The target is a head decoration protein from a Gammaproteobacteria bacterium, possibly a single domain of it: MEIQMADNIDGPEITLYASGDLSSYQFHGITMDTSGYAKLADDADDPVEAPIGALQNKPSAAGQPAVVRISGVAKVMGGATVAPGIAVTIDGDGHFIAATANDWVWGVTLETMVSGSVTKILLGAGQGGAYTAPS

The starting design is a 74-residue minibinder: QIVINFPNPLAKRAMGAIWEEDDELQLAVHVRFKDGSRISLRGSIPLKEADQAEELIRQMFERALAIYRERLAQ

Structure prediction before any mutation:
């Protein structure tokens, strides 16, 4: 039997070091701390919490690999009911919700988002126009 | 998830991660080489084949080294 290794990239990923225990935050929004470590994004209108991407794995301690999907189609954890085609941001726990003014926009929904369910978004879409970086 | 370190003289840091997603195990290898280059590989196996995961991720690390060495030879 041939061993299968799949370089399956639905979009680009980078690996960061986790800033701490992120094991409960698979598919949640990730930003960086001041040392460049991956941390949970938890404040949609904080100018220093720029979107990096969505966490794909479950690092359980600082320094462990954090695999972050940074663009393209990504699985993310929903925090509200959101129709397809809507710009999204994160809530206070790094779940994805519809964006409002002065929020970082993380992407656009590609399907109906449901709270507590994994949903696909297009990362990096939706910024601009009525949605600009918070100040 | 399971984290595996791969000490190697060519690398500043080399690590693997294995985590479960649905009925699959996801595998990632990330190597930061001393010359600043990086190689990342992804793979997955069915969860029922989980006993093969540690051998597979070791093979992925060796593949990352092989890719790096081939690039240097060019």
């Amino acid at each position: 039997m041939e061993i299968q290794m799949a370089d399956n990239i639905d979009g680009p990923e980078i690996t960061l070091y986790a800033s701490g225990d992120l094991s409960s935050y698979q598919f949640h929004g990730i930003t960086m701390d001041t040392s460049g470590y991956a941390k949970l994004a938890d404040d949609a209108d904080d100018p220093v919490e720029a979107p990096i991407g969505a966490l794909q794995n479950k690092p359980s301690a600082a320094g462990q690999p954090a695999v972050v999907r940074i663009s393209g189609v990504a699985k993310v954890m929903g925090g509200a009911t959101v129709a397809p085609g809507i710009a999204v941001t994160i809530d206070g726990d790094g779940h994805f919700i519809a964006a409002t003014a002065n929020d970082w926009v993380w992407g656009v929904t590609l399907e109906t988002m449901v709270s507590g369910s994994v949903t696909k978004i297009l990362l990096g879409a939706g910024q601009g126009g009525a949605y600009t970086a918070p100040s | 998830q399971i984290v595996i370190n791969f000490p190697n003289p060519l690398a500043k840091r080399a690590m693997g991660a294995i985590w479960e997603e649905d009925d699959e195990l996801q595998l990632a290898v990330h190597v930061r080489f001393k010359d600043g280059s990086r190689i990342s590989l992804r793979g997955s196996i069915p969860l029922k084949e989980a006993d093969q995961a540690e051998e597979l991720i070791r093979q992925m690390f060796e593949r990352a080294l092989a890719i790096y060495r081939e690039r240097l030879a060019q």

The site spans target strands bearing Glu13, Thr15, Tyr17, Phe27, Gly63 to Pro65, Val67 and Lys75, and loops that include Gln56 to Pro59. The binder meets it mainly with its four strands and its N-terminus. All structures and outcomes here are model predictions, untested by experiment.

## Round 1: Strand 2 and the helix

The variant carrying W19Y, E21V, Q59M and R63I is predicted to underperform the starting design. It has no reliable pose, so the cause is uncertain. Binder Trp19 normally packs against target Gln56, Asn57 and Val67, while Glu21 forms a salt bridge with target Lys75 that valine cannot make. The two helix positions had no steady contact.

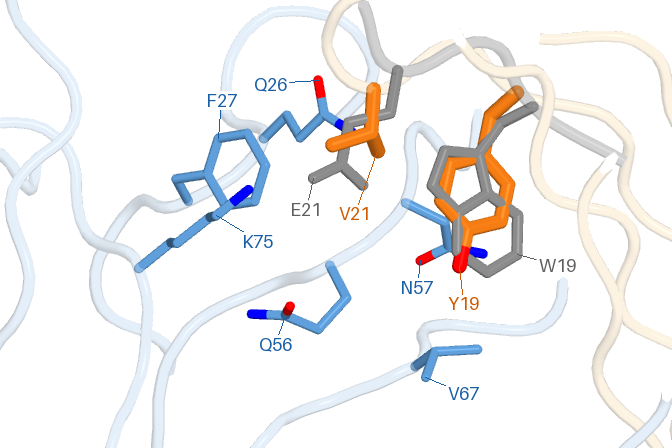
W19Y and E21V near target Gln56, Val67 and Lys75, with old side chains gray, new ones orange and target residues blue. Only one of the repeated predictions is pictured each time, with dashes for its possible hydrogen bonds; the text goes by what most predictions agree on, which may be fewer bonds.

## Round 2: Four scattered positions

With Q1E, E20L, S44Q and R63L, predicted affinity falls, and the binder cannot be placed with confidence. Of the residues replaced, only Gln1 had substantial contacts, hydrogen bonding to target Asn57 and the Lys58 backbone, but no single replacement can be blamed.

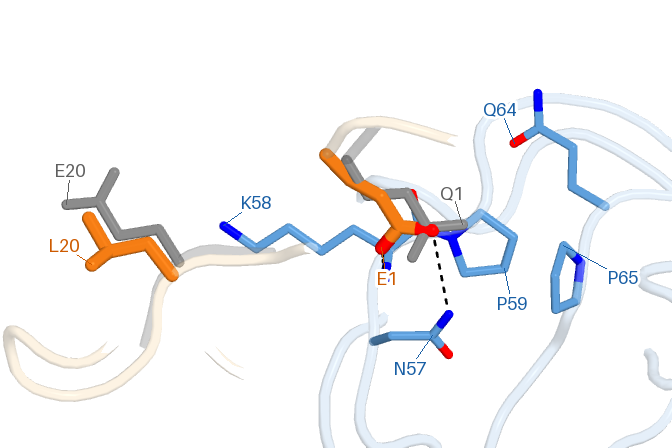
Q1E and E20L with target Asn57, Lys58 and Pro59.

## Round 3: The N-terminus

Q1D raises predicted affinity. Binder Asp1 keeps both hydrogen bonds and now packs against target Asn57 as well as Lys58, while binder Leu41 gains contact with target Met5. A short acidic side chain plausibly suits this lysine-bearing loop. Q1D is carried forward.

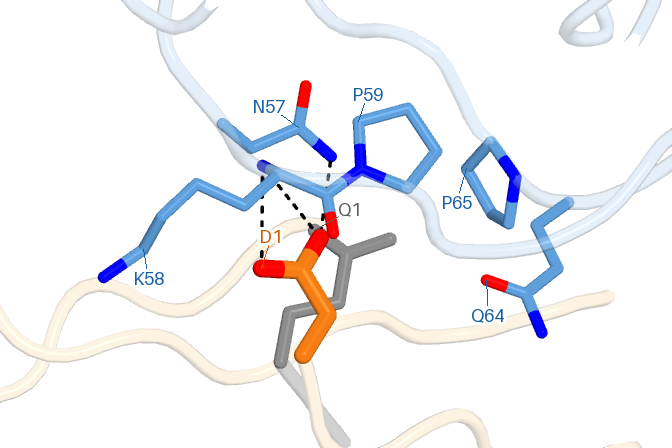
Q1D with target Asn57, Lys58 and Pro59.

## Round 4: The N-terminus and two strands

Together, D1S, G16V, W19L and S40T seem to hurt predicted binding severely, and no dependable pose emerges. Leucine lacks the broad ring of binder Trp19 and the ring NH that can bond to the target's Gln56 backbone. Serine also removes the charge at position 1, so the causes cannot be separated.

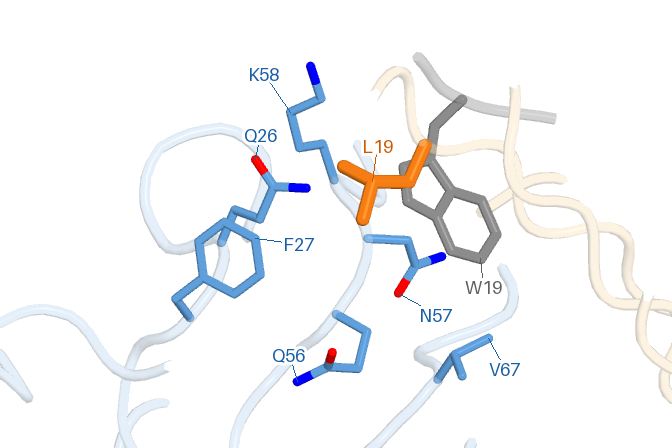
W19L, overlaid on the earlier pose, with target Gln56, Asn57 and Val67.

## Round 5: Position 13

The R13K variant is predicted to bind far more weakly than the best design so far, and its placement is unresolved. Binder Arg13, on strand 2, lies against target Tyr17 and hydrogen bonds to the Gly63 backbone. Lysine keeps the charge, so arginine's reach or flat guanidinium group probably matters.

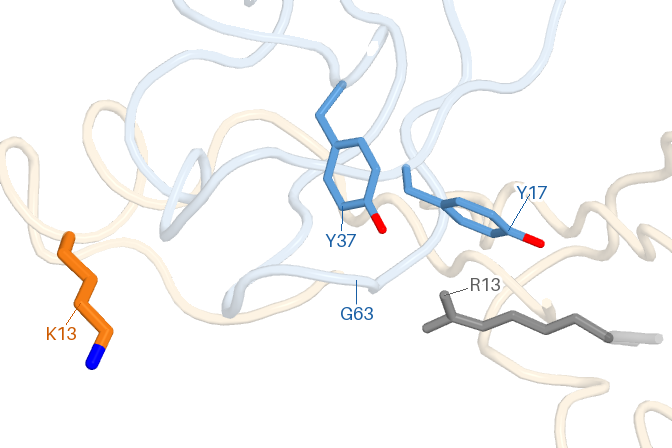
R13K, overlaid on the earlier pose, with target Tyr17, Tyr37 and Gly63.

## Round 6: Position 42

Under R42Q, predicted affinity drops sharply, with no trustworthy pose. Binder Arg42, on strand 4, forms a salt bridge with target Glu13. Glutamine is polar but neutral, suggesting that this charge pair helps anchor the binder.

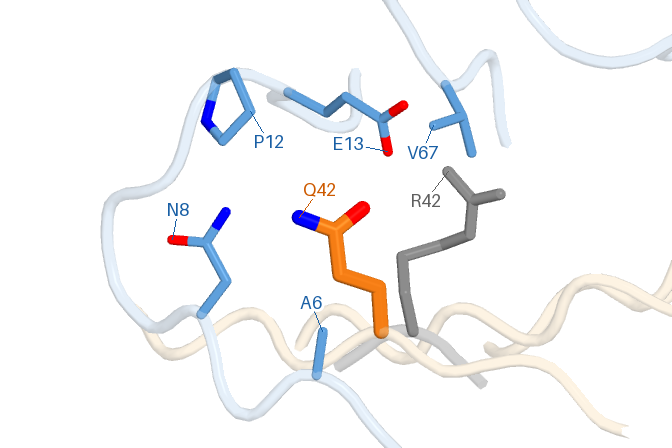
R42Q with target Pro12, Glu13 and Val67.

## Round 7: Position 56

L56Y roughly matches the best design so far in predicted affinity and is not kept. On the binder's helix, leucine contacts target Met1 and Ile3, whereas tyrosine retains only Ile3. Binder Glu21 also loses contact with target Phe27, at little apparent cost.

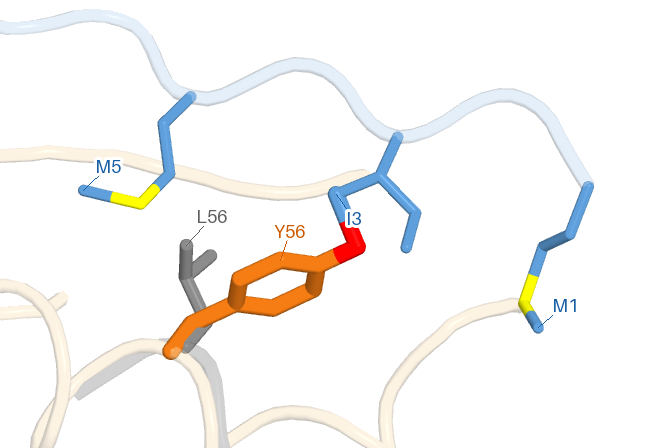
L56Y with target Met1, Ile3 and Met5.

## Round 8: Three strands and a loop

The combination of V3F, E21D, H30A and L47E appears to weaken predicted binding and leaves the pose uncertain. Phenylalanine may crowd target Gln64 and Pro65, where binder Val3 sits, and alanine removes the ring that meets target Thr15. Neither explanation is tested alone.

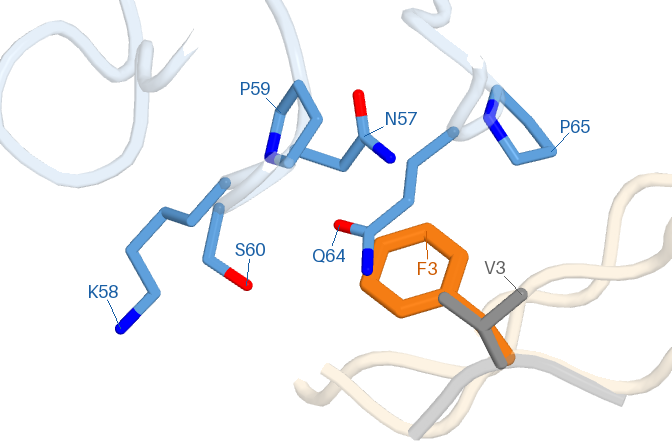
V3F with target Gln64 and Pro65.

## Round 9: Position 21

The E21H variant falls short of the best design so far in predicted binding. Histidine still packs against target Phe27, but a hydrogen bond replaces the salt bridge to target Lys75. That lysine seems to prefer a negatively charged partner.

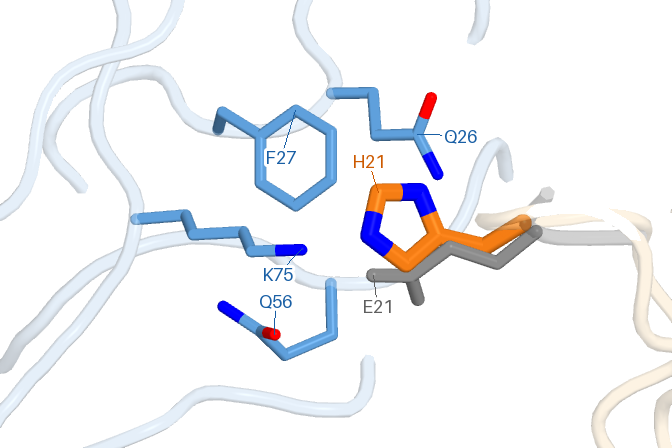
E21H with target Phe27 and Lys75.

## Round 10: Positions 13 and 63

With R13K and R63V, predicted affinity falls steeply, and no convincing pose is found. Binder Arg63 had no steady contact, and R13K alone was similarly damaging, so losing the arginine beside target Tyr17 is sufficient explanation.

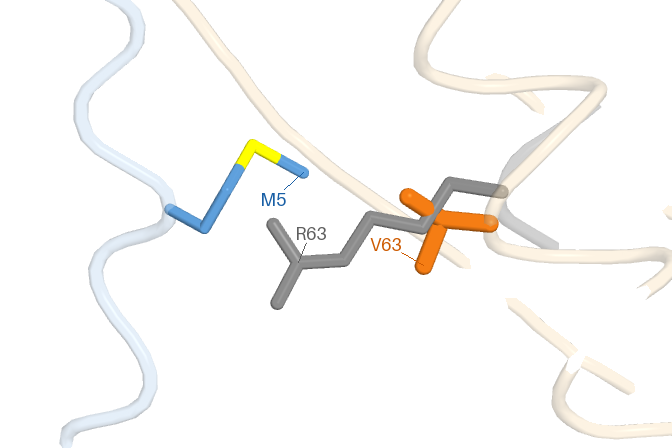
R63V, overlaid on the earlier pose, with target Met5.

## Round 11: The charge at position 42

R42E greatly decreases predicted affinity, leaving the binder without a settled position. It puts a negative charge where arginine paired with target Glu13. Since neutral glutamine also fared badly, loss of the salt bridge is the likely shared cause, with repulsion perhaps contributing here.

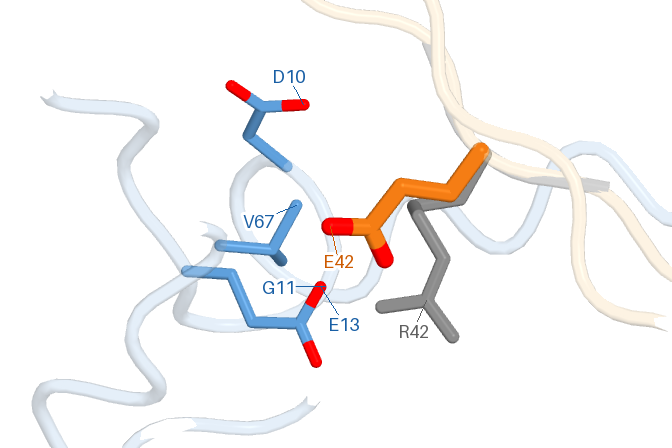
R42E, overlaid on the earlier pose, with target Asp10 and Glu13.

## Round 12: Positions 32 and 59

R32E with Q59E seems to help predicted binding, and both are kept. On strand 3, Arg32 packed against target Tyr17, whereas Glu32 hydrogen bonds to it, as suits a carboxylate near a phenolic hydroxyl. Binder Met15 and His30 also pick up contact with that ring, and Arg13 trades its bond to target Gly63 for one to Tyr37. Glu59 makes no steady contact, though a contribution cannot be excluded.

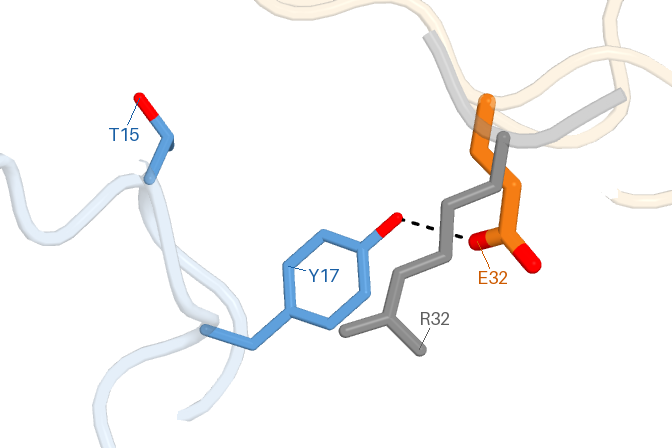
R32E with target Thr15 and Tyr17.

## Round 13: Positions 15 and 28

The variant with M15Q and A28V is predicted to outperform the best design so far, and replaces it. Binder Ala28, on strand 3, only grazed target Val67, and the larger valine packs against it, probably filling a hydrophobic gap. Gln15 keeps methionine's contact with target Pro65 but leaves Tyr17. Binder Arg38 now meets that tyrosine, and Ser40 bonds to target Thr15. The credit belongs to the pair.

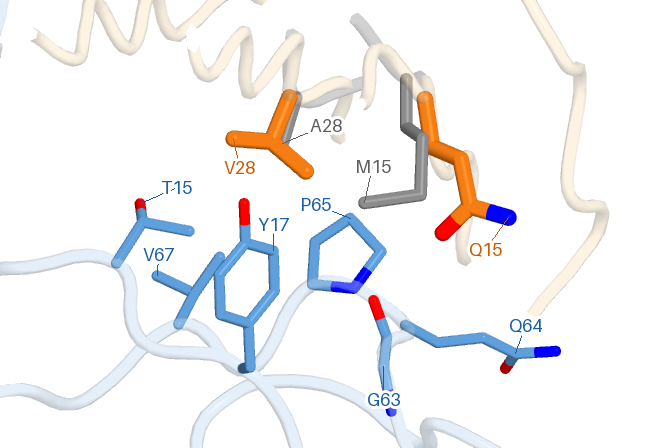
M15Q and A28V with target Tyr17, Pro65 and Val67.

## Round 14: Strand 3 and the helix

H30N, E32F, L56K and I67W together lower predicted affinity. The pose shifts, and contacts thin out. Binder Asn30 keeps target Thr15 but loses Tyr17 and Pro65, while Phe32 cannot hydrogen bond to Tyr17 and scarcely reaches it. Binder Lys56 gives up leucine's contacts with target Met1 and Ile3, and Trp67 finds no steady partner.

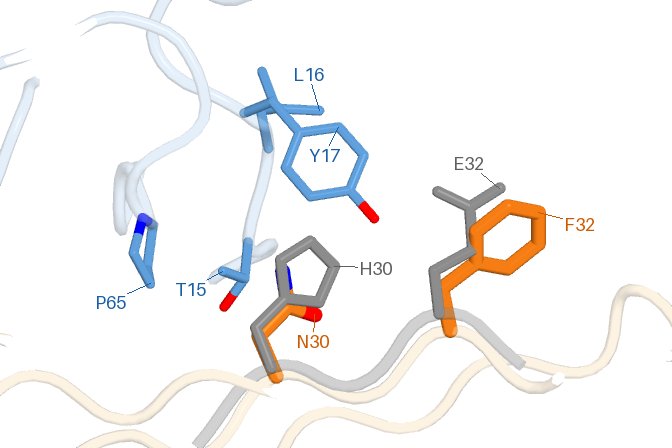
H30N and E32F with target Thr15, Tyr17 and Pro65.

## Round 15: Positions 5, 21, 44 and 63

N5P, E21D, S44R and R63E increase predicted affinity, and all are carried forward. Binder Asp21 preserves the salt bridge to target Lys75 but leaves Phe27, and Gln15 gains a hydrogen bond to the target's Gly63 backbone. Arg44 loses serine's bonds to target Glu2, while Pro5 and Glu63 make no steady contact. The contacts do not clearly explain the gain, but aspartate is evidently acceptable here despite round 8.

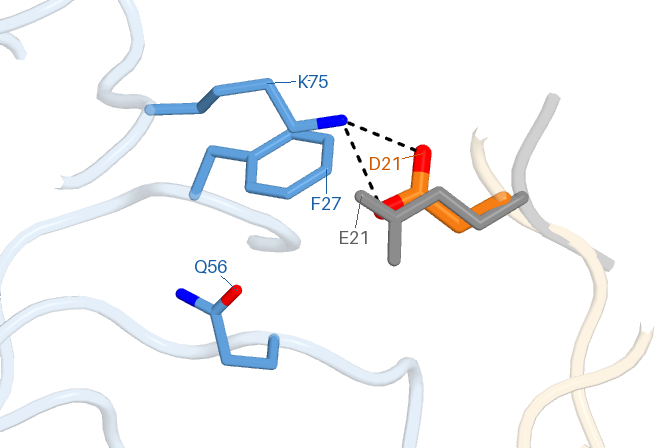
E21D with target Phe27, Gln56 and Lys75.

## Round 16: Positions 32 and 44

E32W with R44M appears to damage predicted binding heavily. Binder Trp32 packs against target Tyr17 without glutamate's hydrogen bond, and Met44 loses only a glancing contact with target Gln4. As in round 14, an aromatic residue at 32 accompanies a decline, hinting that the polar bond matters, although neither round isolates it.

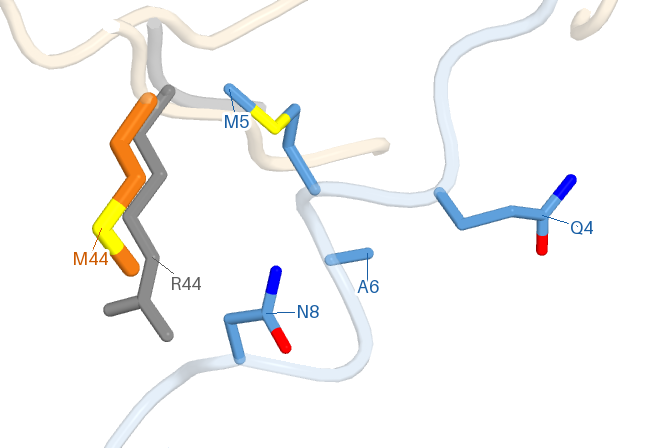
R44M with target Gln4, Met5 and Ala6.

## Round 17: Positions 3 and 40

The variant with V3Y and S40L is predicted to bind less well than the best design so far. Binder Tyr3 reaches target Pro65 in addition to Gln64, and Leu40 packs against target Thr15, which serine only brushed. However, binder Arg38 loses target Tyr17. The added bulk may disturb the fit around that ring.

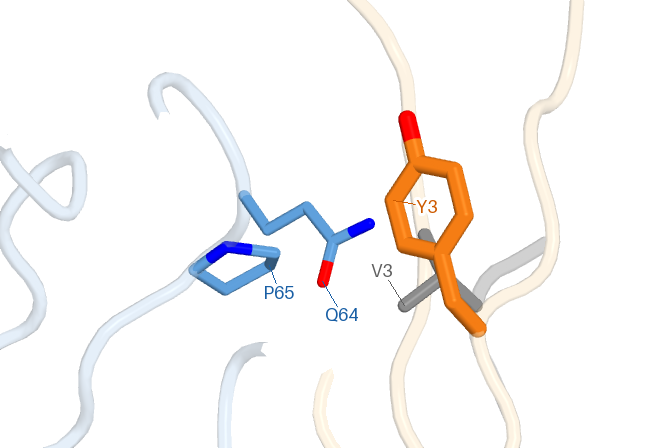
V3Y with target Gln64 and Pro65.

## Round 18: Position 63

With E63N, predicted affinity holds about steady, and the replacement is not kept. Neither side chain at this helix position makes steady contact with the target, consistent with its charge mattering little.

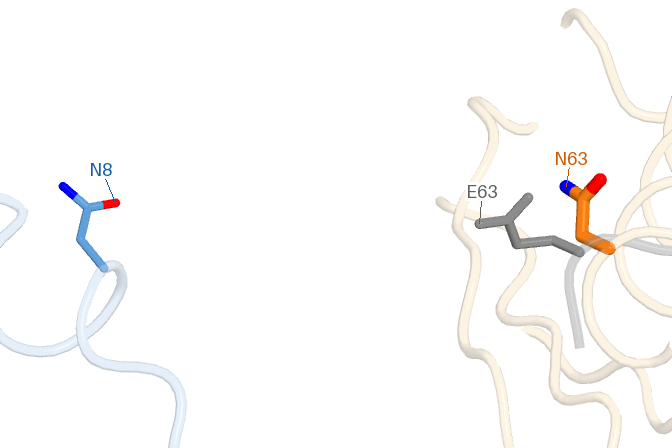
E63N with target Asn8.

## What this target wants

The best design overall comes from round 15 and carries Q1D, N5P, M15Q, E21D, A28V, R32E, S44R, Q59E and R63E. It is predicted to bind far better than the start, with a confidently modelled interface: DIVIPFPNPLAKRAQGAIWEDDDELQLVVHVEFKDGSRISLRGRIPLKEADQAEELIREMFEEALAIYRERLAQ

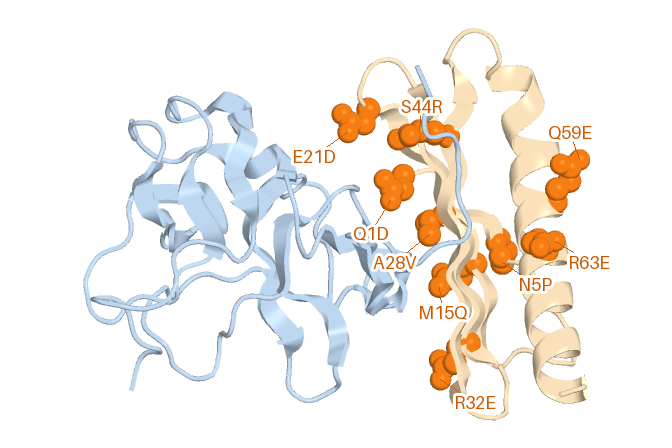
The final complex, with the target pale blue, the binder pale orange and side chains that differ from the start as orange spheres.

Single replacements give the clearest guidance. The predictions favor binder Arg42 opposite target Glu13, Arg13 against target Tyr17, and Asp1 at the target's Asn57–Lys58 loop. They also favor an acid at binder position 21 facing target Lys75, which binder Asp22 pairs with too.

Grouped replacements give more tentative support to binder Glu32 as a hydrogen-bond acceptor for target Tyr17, with His30 and Arg38 packed alongside. They also point to the broad ring of Trp19 and the compact, hydrophobic Val28 against target Val67, and to polar Gln15 beside target Gly63 and Pro65.

The predictions argue against lysine at binder position 13, losing the positive charge at 42, and histidine at 21. With less certainty, they disfavor shrinking Trp19 or placing aromatic residues at 3 and 32, even where the extra bulk adds contact.